# Redesigning a minibinder against an acetyltransferase

The target is an acetyltransferase from Candidatus Methanofastidiosum methylthiophilus.

Target sequence: MEIVKATKSHAIELSALLKGLDTEEYSFSKVEKITPLIEEGNYYIAIDEGKIVGAIGLLIVEESCEIDALITSKKGVGKALIDFTVELCKNEHVKKLWCWSLKRYNAIGFYDKMGFKEQFLLEKHWCGEDCYIFGRVIE

Starting binder sequence: MERAEELREELLRLLYRMQRALAKDPFMAFRRALAIVLTKYPDITQEEVREVHRLIIEYYRIYARRYGDYPFLEF

This is the structural model for those sequences.
């Protein structure tokens, strides 16, 4: 398995994977949304045996990095993508890495284990549902 | 001096600077503005985050009424 920056040639396969994040209210997978992000170098993909098995969308602004999208189709790929992202953030002089998750997903334990020690509740953030923002200090 | 006022001023500064991002994808722009504020204030508390988040919802609601409906921040 290797993690590489997505290119335009990955757009269709990446869009198909990202459909797993789509809701009725918001699309992560629309090609018109992801194509500029690919061109800006914001998507990384995990490739295993010639297939995309995970993707992470990143956006760095100032000293902050936001995980805009994280999806996997294989166990352990999520940790690998987060570990890769932490190293990228160190090289880009990012102070904090942020991720978002619905409260009902019960992801506190997972993100705490991944080093996201800052955890804030955002009441009624997503279509009336509570959401967490998880923060990890970079160095 | 009120920390809440400082947080509000920083949020407004970010939203002004992010006008192009707001036009392109307002939901993500407001979400990113929150992450930047949280990064700049490492000792921020849950209560302060709640207030910043309330302001973001207020500004997003005003923006949505003016430029479109964005259901992700409805209550």
């Amino acid at each position: 398995m290797e993690i590489v920056k997505a290119t335009k040639s990955h757009a269709i396969e990446l869009s198909a994977l990202l459909k797993g994040l789509d809701t009725e209210e918001y699309s992560f997978s629309k090609v018109e949304k992801i194509t500029p992000l690919i061109e800006e170098g914001n998507y990384y993909i995990a490739i295993d045996e010639g297939k995309i098995v995970g993707a992470i969308g990143l956006l760095i602004v100032e000293e902050s990095c936001e995980i805009d999208a994280l999806i996997t189709s294989k166990k352990g790929v999520g940790k690998a993508l987060i570990d890769f992202t932490v190293e990228l953030c160190k090289n880009e002089h990012v102070k904090k890495l942020w991720c978002w998750s619905l409260k009902r997903y019960n992801a506190i334990g997972f993100y705490d284990k991944m080093g996201f020690k800052e955890q804030f509740l955002l009441e009624k953030h997503w279509c009336g549902e509570d959401c967490y923002i998880f923060g990890r200090v970079i160095e | 001096m009120e920390r809440a006022e400082e947080l509000r001023e920083e949020l407004l500064r970010l939203l002004y600077r992010m006008q192009r991002a707001l036009a392109k994808d307002p939901f993500m722009a407001f979400r990113r503005a929150l992450a930047i504020v949280l990064t700049k204030y490492p000792d921020i508390t849950q209560e302060e985050v709640r207030e910043v988040h309330r302001l973001i919802i207020e500004y997003y609601r005003i923006y949505a009424r003016r430029y479109g409906d964005y259901p992700f921040l409805e209550f």

All structures and binding effects here are computed predictions, not measurements.

## Variant 1

What follows from changing the binder's leucine 38 to arginine in helix 2 and proline 42 to arginine in the next loop?

Result: Predicted affinity falls sharply, and no reliable complex emerges. In the starting design, Leu38 rests against target Trp98 and Ile133, while Pro42 only grazes the target. A charge probably suits that hydrophobic patch poorly, though losing proline may also matter.

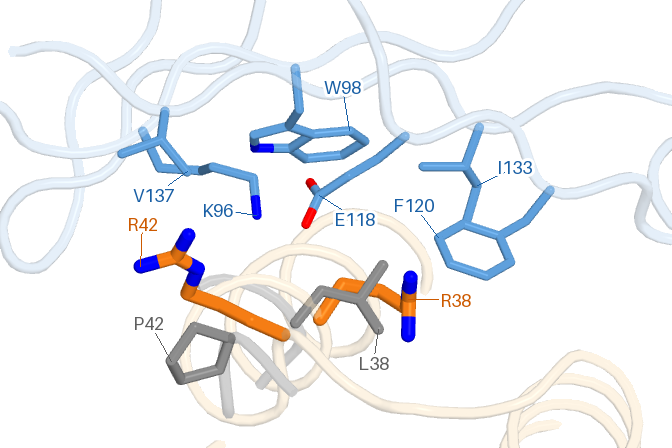
Leucine 38 to arginine and proline 42 to arginine near target Lys96, Trp98 and Ile133, with old side chains gray, new ones orange and target residues blue. The close-ups each come from a single predicted structure, whose polar contacts are dashed; the text counts only contacts that most of the models share.

## Variant 2

How does the binder fare with histidine 53 to isoleucine in helix 3 and phenylalanine 75 to tyrosine at its tail?

Result: It is far inferior by the score, with no dependable placement. His53 lies against target Leu122 and hydrogen-bonds to target His125, a bond isoleucine's side chain cannot make. Phe75 has little contact to lose.

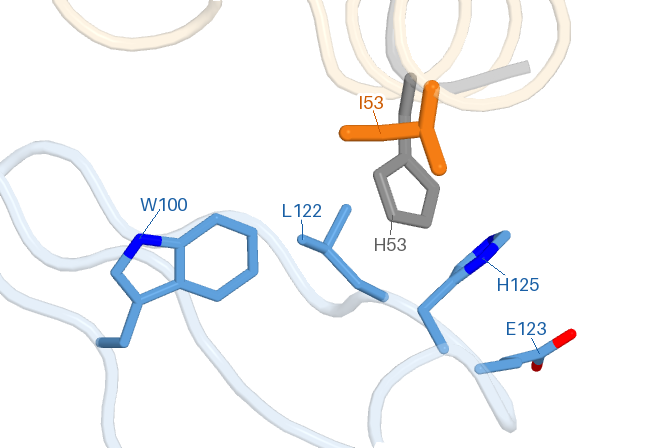
Histidine 53 to isoleucine beside target Leu122 and His125.

## Variant 3

What comes of lysine 24 to arginine in helix 1 and arginine 32 to threonine in helix 2?

Result: Predicted affinity rises, making this the best design so far. Lys24 only brushes target Pro36, whereas the longer arginine forms a salt bridge with target Glu40. Thr32 stays against target Leu59 and trades a salt bridge with target Asp68 for a hydrogen bond to Glu66. Either change could be responsible.

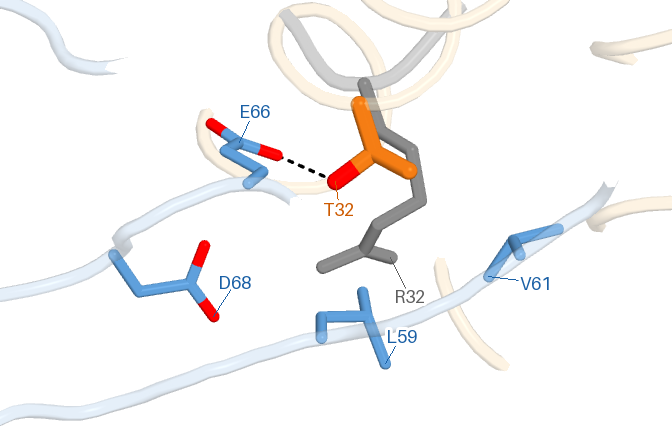
Arginine 32 to threonine among target Leu59, Val61, Glu66 and Asp68.

## Variant 4

Suppose helix 2 takes arginine 31 to leucine, threonine 32 to asparagine and leucine 38 to aspartate. What happens?

Result: The variant is predicted to bind more weakly than the best design so far, and the binder shifts. Leu31 gains hydrophobic contacts but loses the salt bridge to target Glu66, and Asn32 bonds to target Ser64 instead of Glu66. Asp38 abandons hydrophobic packing, pairing with target Lys96 but approaching the like-charged Glu118.

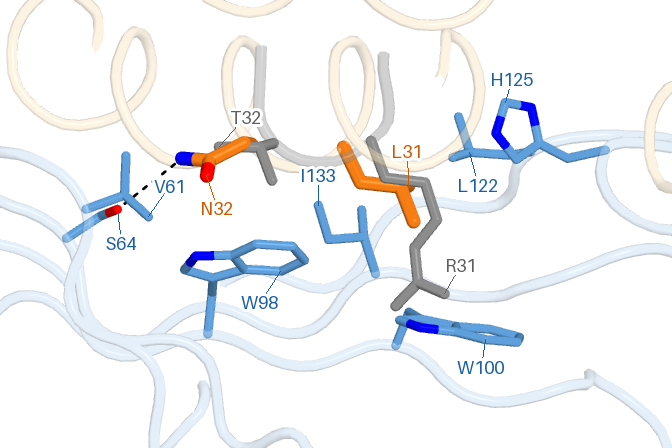
Arginine 31 to leucine and threonine 32 to asparagine near target Ser64, Trp98 and Trp100, with the old binder overlaid on the new pose.

## Variant 5

What is the effect of alanine 35 to valine in helix 2 with valine 49 to tyrosine in helix 3?

Result: Predicted affinity falls steeply, leaving no trustworthy pose. Ala35 sits against target Trp98 and bonds to it through the backbone, while Val49 touches target Phe120. Branched valine or bulky tyrosine may disturb these close fits.

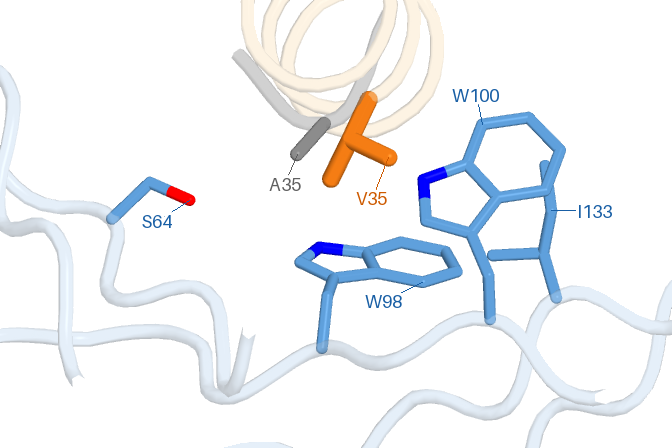
Alanine 35 to valine beside target Ser64, Trp98 and Trp100.

## Variant 6

How about alanine 35 to leucine with histidine 53 to tyrosine?

Result: The variant is about level by the score and is not kept. Leu35 loses the backbone bond but reaches target Glu66, Trp100 and Ile133 as well as Trp98, so a larger residue can fit. Tyr53 preserves histidine's packing and its hydrogen bond to target His125, suggesting that a polar ring suits this position.

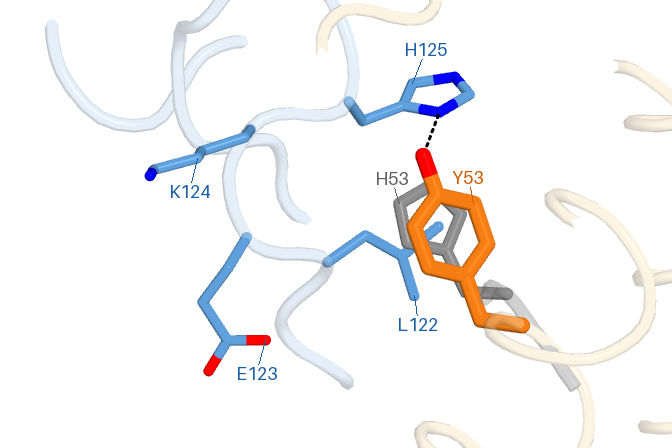
Histidine 53 to tyrosine beside target Leu122 and His125.

## Variant 7

What do arginine 31 to lysine and phenylalanine 75 to glutamate do?

Result: Predicted affinity holds roughly steady, so neither is kept. Lys31 retains the contact with target Trp100 and pairs with both Glu66 and Asp68, suggesting that either long, positive side chain serves. Glu75 gives up the contact with target His125 at no evident cost.

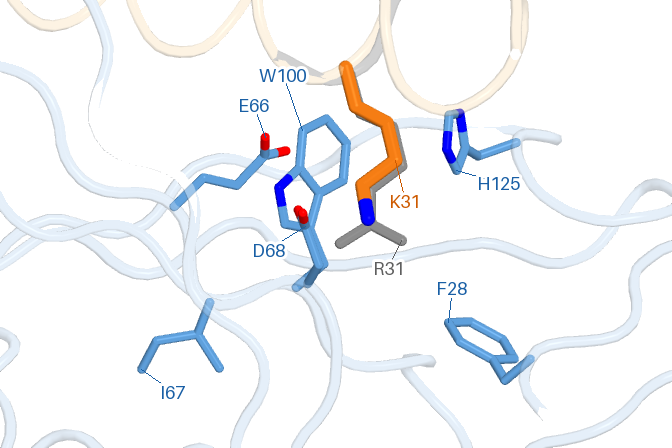
Arginine 31 to lysine among target Glu66, Asp68 and Trp100.

## Variant 8

How does the design respond to alanine 35 to proline and valine 49 to asparagine?

Result: It is predicted to bind far more weakly, with no credible complex. Proline lacks the backbone NH that a helix needs and may distort helix 2 beside target Trp98. Polar asparagine is also a doubtful partner for target Phe120.

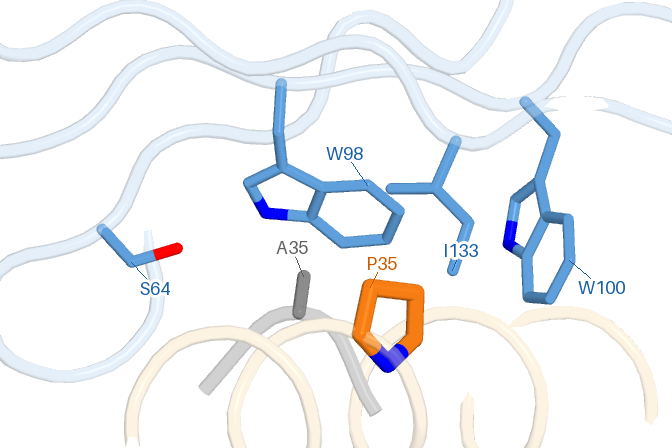
Alanine 35 to proline near target Ser64 and Trp98.

## Variant 9

What happens with methionine 28 to arginine in helix 2 and phenylalanine 75 to tyrosine?

Result: Predicted affinity is essentially unchanged, and the best design so far stands. Met28 touches target Tyr26 and Asp68; arginine hydrogen-bonds to the former and forms a salt bridge with the latter. However, binder residues 27 and 75 lose contact with target His125, possibly offsetting that gain.

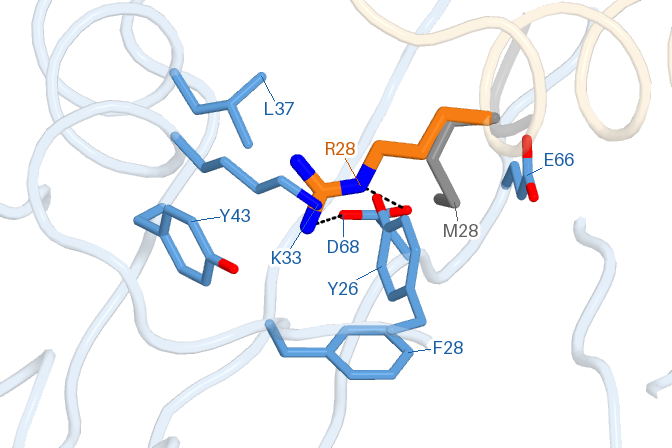
Methionine 28 to arginine near target Tyr26 and Asp68.

## Variant 10

Where do arginine 31 to phenylalanine and valine 49 to tyrosine lead?

Result: The variant is far inferior by the score and cannot be placed reliably. Phenylalanine has no charge to offer target Glu66. Tyr49 also appears in variant 5, so crowding at target Phe120 is another candidate cause.

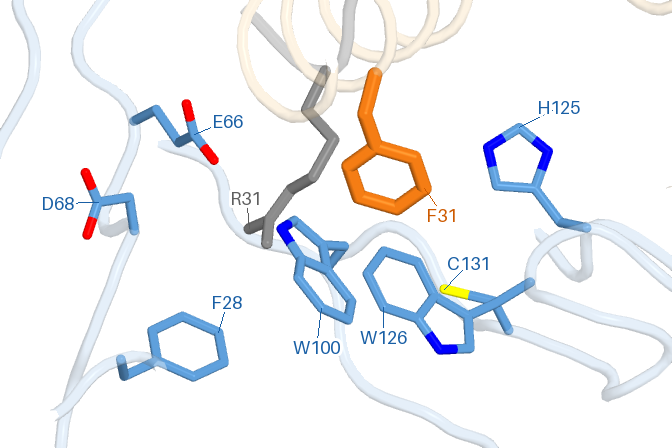
Arginine 31 to phenylalanine near target Glu66, Asp68 and Trp100.

## Variant 11

What follows from arginine 17 to lysine in helix 1 with histidine 53 to isoleucine?

Result: Predicted affinity falls greatly, and no convincing pose remains. Lysine keeps the charge that Arg17 presents to target Glu62. Ile53, shared with variant 2 and unable to bond to target His125, is the likelier cause, though it is never tested alone.

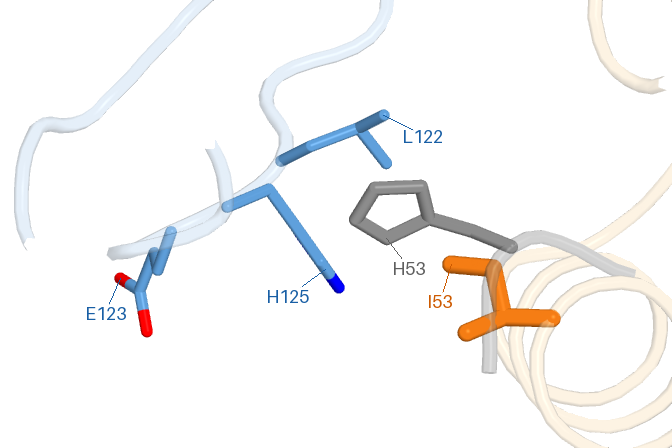
Histidine 53 to isoleucine near target Leu122, Glu123 and His125.

## Variant 12

How do glutamate 10 to glutamine in helix 1 and glutamine 46 to histidine in helix 3 compare with the best design so far?

Result: The variant is predicted to bind more weakly. Gln10 removes a like charge near target Glu62, but binder Arg13 loses its salt bridge there. His46 still touches target Phe120, yet lacks glutamine's packing and hydrogen bond at the backbone of target Leu121, a plausible cost.

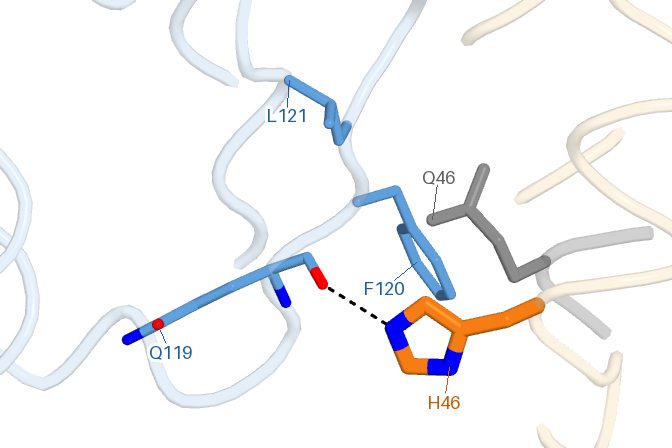
Glutamine 46 to histidine beside target Phe120 and Leu121.

## Variant 13

What comes of methionine 28 to lysine and isoleucine 36 to alanine, both in helix 2?

Result: This variant is superior by the score and becomes the best design so far. Lys28 keeps methionine's contacts with target Tyr26 and Asp68 and adds a salt bridge to Asp68. Ala36 leaves target Glu62 but stays against Val61, and binder Ala35 gains a backbone bond to target Ser64, perhaps through closer seating. Arg28 makes the same salt bridge without a net gain, so charge alone may not explain this.

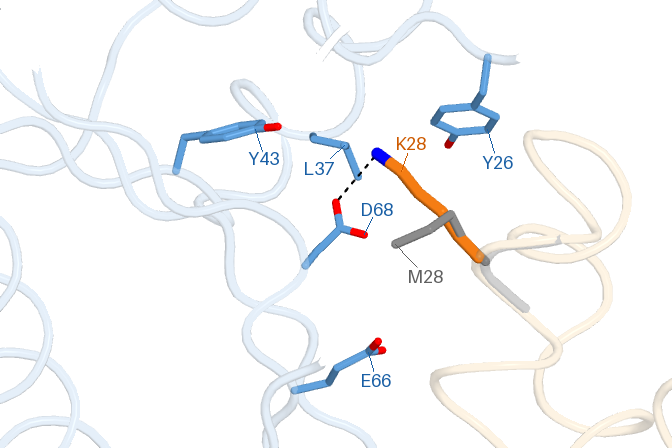
Methionine 28 to lysine near target Tyr26 and Asp68.

## Variant 14

What is the effect of arginine 24 to lysine, threonine 39 to glutamine in helix 2 and isoleucine 44 to phenylalanine in the following loop?

Result: Predicted affinity falls drastically, with no reliable placement. Thr39 hydrogen-bonds to target Ser64 and Trp98, and glutamine may be too long to do so. Phe44 may crowd target Phe120. Lys24 risks the salt bridge to target Glu40, although the starting design docks with lysine there.

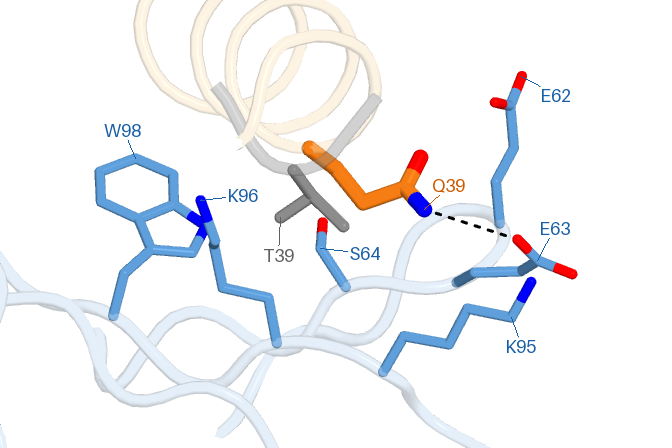
Threonine 39 to glutamine among target Ser64, Lys96 and Trp98.

## Variant 15

How does the binder fare with glutamate 10 to asparagine, leucine 38 to tyrosine and phenylalanine 75 to tyrosine?

Result: It is predicted to bind much more weakly. Of leucine's target partners Trp98, Phe120 and Ile133, Tyr38 keeps only Ile133, suggesting that the rigid ring fits poorly. Asn10 makes no lasting contact, binder Arg13 again loses target Glu62, and Tyr75 stays peripheral.

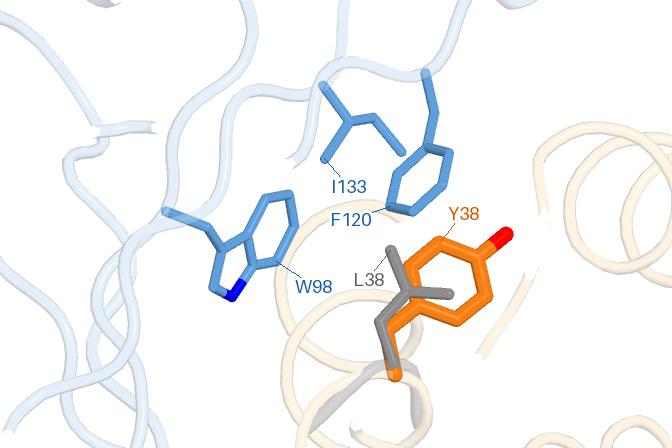
Leucine 38 to tyrosine beside target Trp98, Phe120 and Ile133.

## Variant 16

What happens with arginine 20 to glutamate in helix 1, tyrosine 41 to phenylalanine after helix 2 and phenylalanine 72 to aspartate in the tail?

Result: Predicted affinity rises, giving a new best design so far. Phe72 has no steady contact in the preceding design, whereas Asp72 touches target Tyr26 and forms a salt bridge with Lys33. Binder Lys40 also pairs with target Glu62. Residue 41 stays off the target and Glu20 nears the like-charged target Glu40, so Asp72 is the most plausible contributor, though unproven.

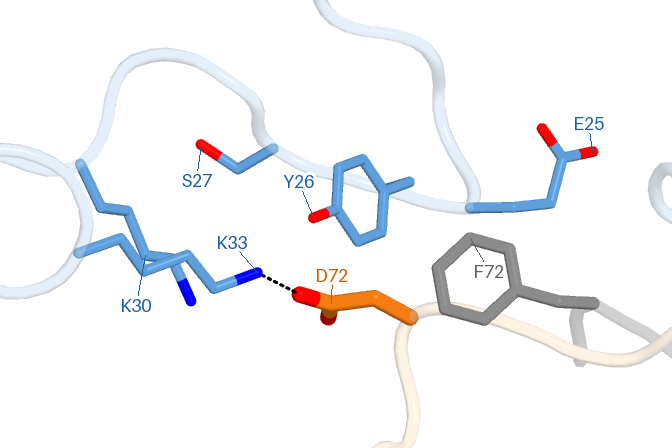
Phenylalanine 72 to aspartate near target Tyr26 and Lys33, with the old binder overlaid on the new pose.

## Variant 17

What do arginine 24 to threonine and phenylalanine 75 to tyrosine do?

Result: The variant is inferior by the score. Short, neutral Thr24 loses target Pro36 and Glu40. Tyr75 moves from target His125 to hydrogen-bond with the backbone of Cys127, while binder Asp72 loses target Tyr26 and Lys33. The lost salt bridges probably outweigh the new contacts.

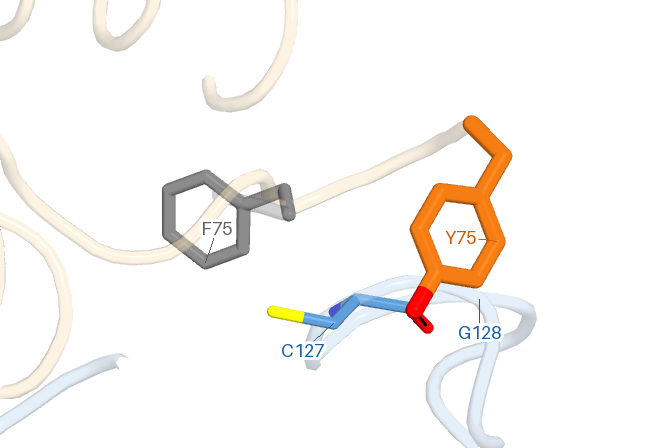
Phenylalanine 75 to tyrosine near target Cys127 and Gly128, with the old binder overlaid on the new pose.

## Variant 18

How about leucine 38 to methionine with glutamate 74 to aspartate in the tail?

Result: Predicted affinity barely moves, and neither change is kept. Flexible, hydrophobic Met38 retains target Trp98 and Ile133 and also reaches Phe120. Asp74 loses the backbone-to-backbone bond with target Cys127.

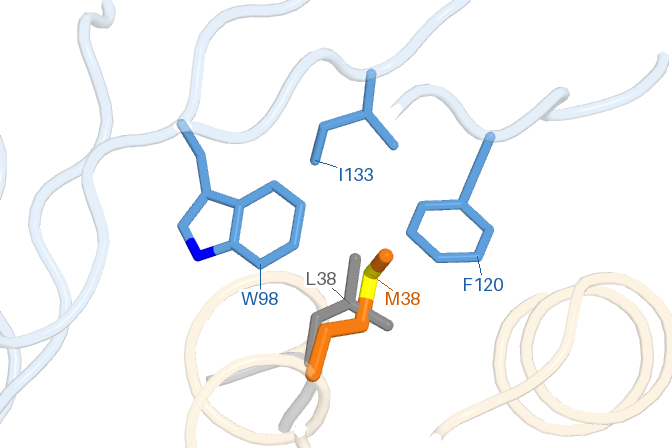
Leucine 38 to methionine among target Trp98, Phe120 and Ile133.

## Variant 19

What follows from valine 49 to methionine and isoleucine 57 to tyrosine, both in helix 3?

Result: The variant is predicted to bind far more weakly. Met49 adds target Leu122 to its contact with Phe120, but binder Leu34 loses Leu122, and Arg31 loses target Asp68 and His125. Residue 57 goes from marginal contact to no steady contact. Methionine may displace its neighbours, though the contacts do not clearly explain so large a fall.

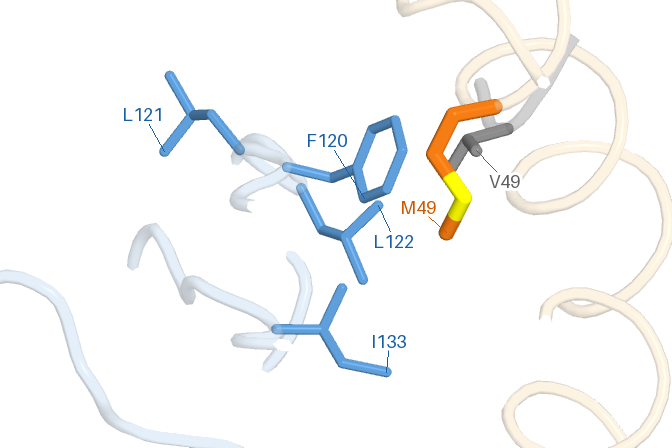
Valine 49 to methionine near target Phe120 and Leu122.

## What this target wants

The overall best is variant 16, which also carries the changes from variants 3 and 13. It has a confidently modelled interface and is far superior to the starting design by the score.

Final sequence: MERAEELREELLRLLYRMQEALARDPFKAFRTALAAVLTKFPDITQEEVREVHRLIIEYYRIYARRYGDYPDLEF

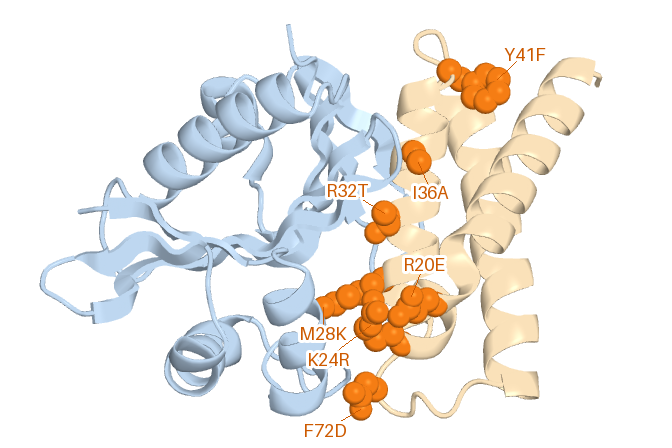
The final complex, with the target pale blue, the binder pale orange and side chains that differ from the start as orange spheres.

The predictions favor a hydrophobic centre: leucine or methionine at binder position 38 against target Trp98 and Ile133, alanine or leucine at 35, and Ile44 and Val49 against target Phe120. Small Thr32 and Ala36 suit the surface at target Val61.

Around this centre, they favor positive binder residues facing target acids: Arg13, Arg17 and Lys40 at Glu62, Arg24 at Glu40, and Lys28 and arginine or lysine at 31 near Asp68 and Glu66. Binder Asp72 complements target Lys33. Hydrogen bonds from binder Thr39, Gln46 and histidine or tyrosine at 53 appear worth preserving.

The predictions argue against charge or tyrosine at 38, valine or proline at 35, hydrophobic replacements at 31, isoleucine at 53 and any tested replacement of Val49. Because every variant combines changes, each of these preferences remains an inference.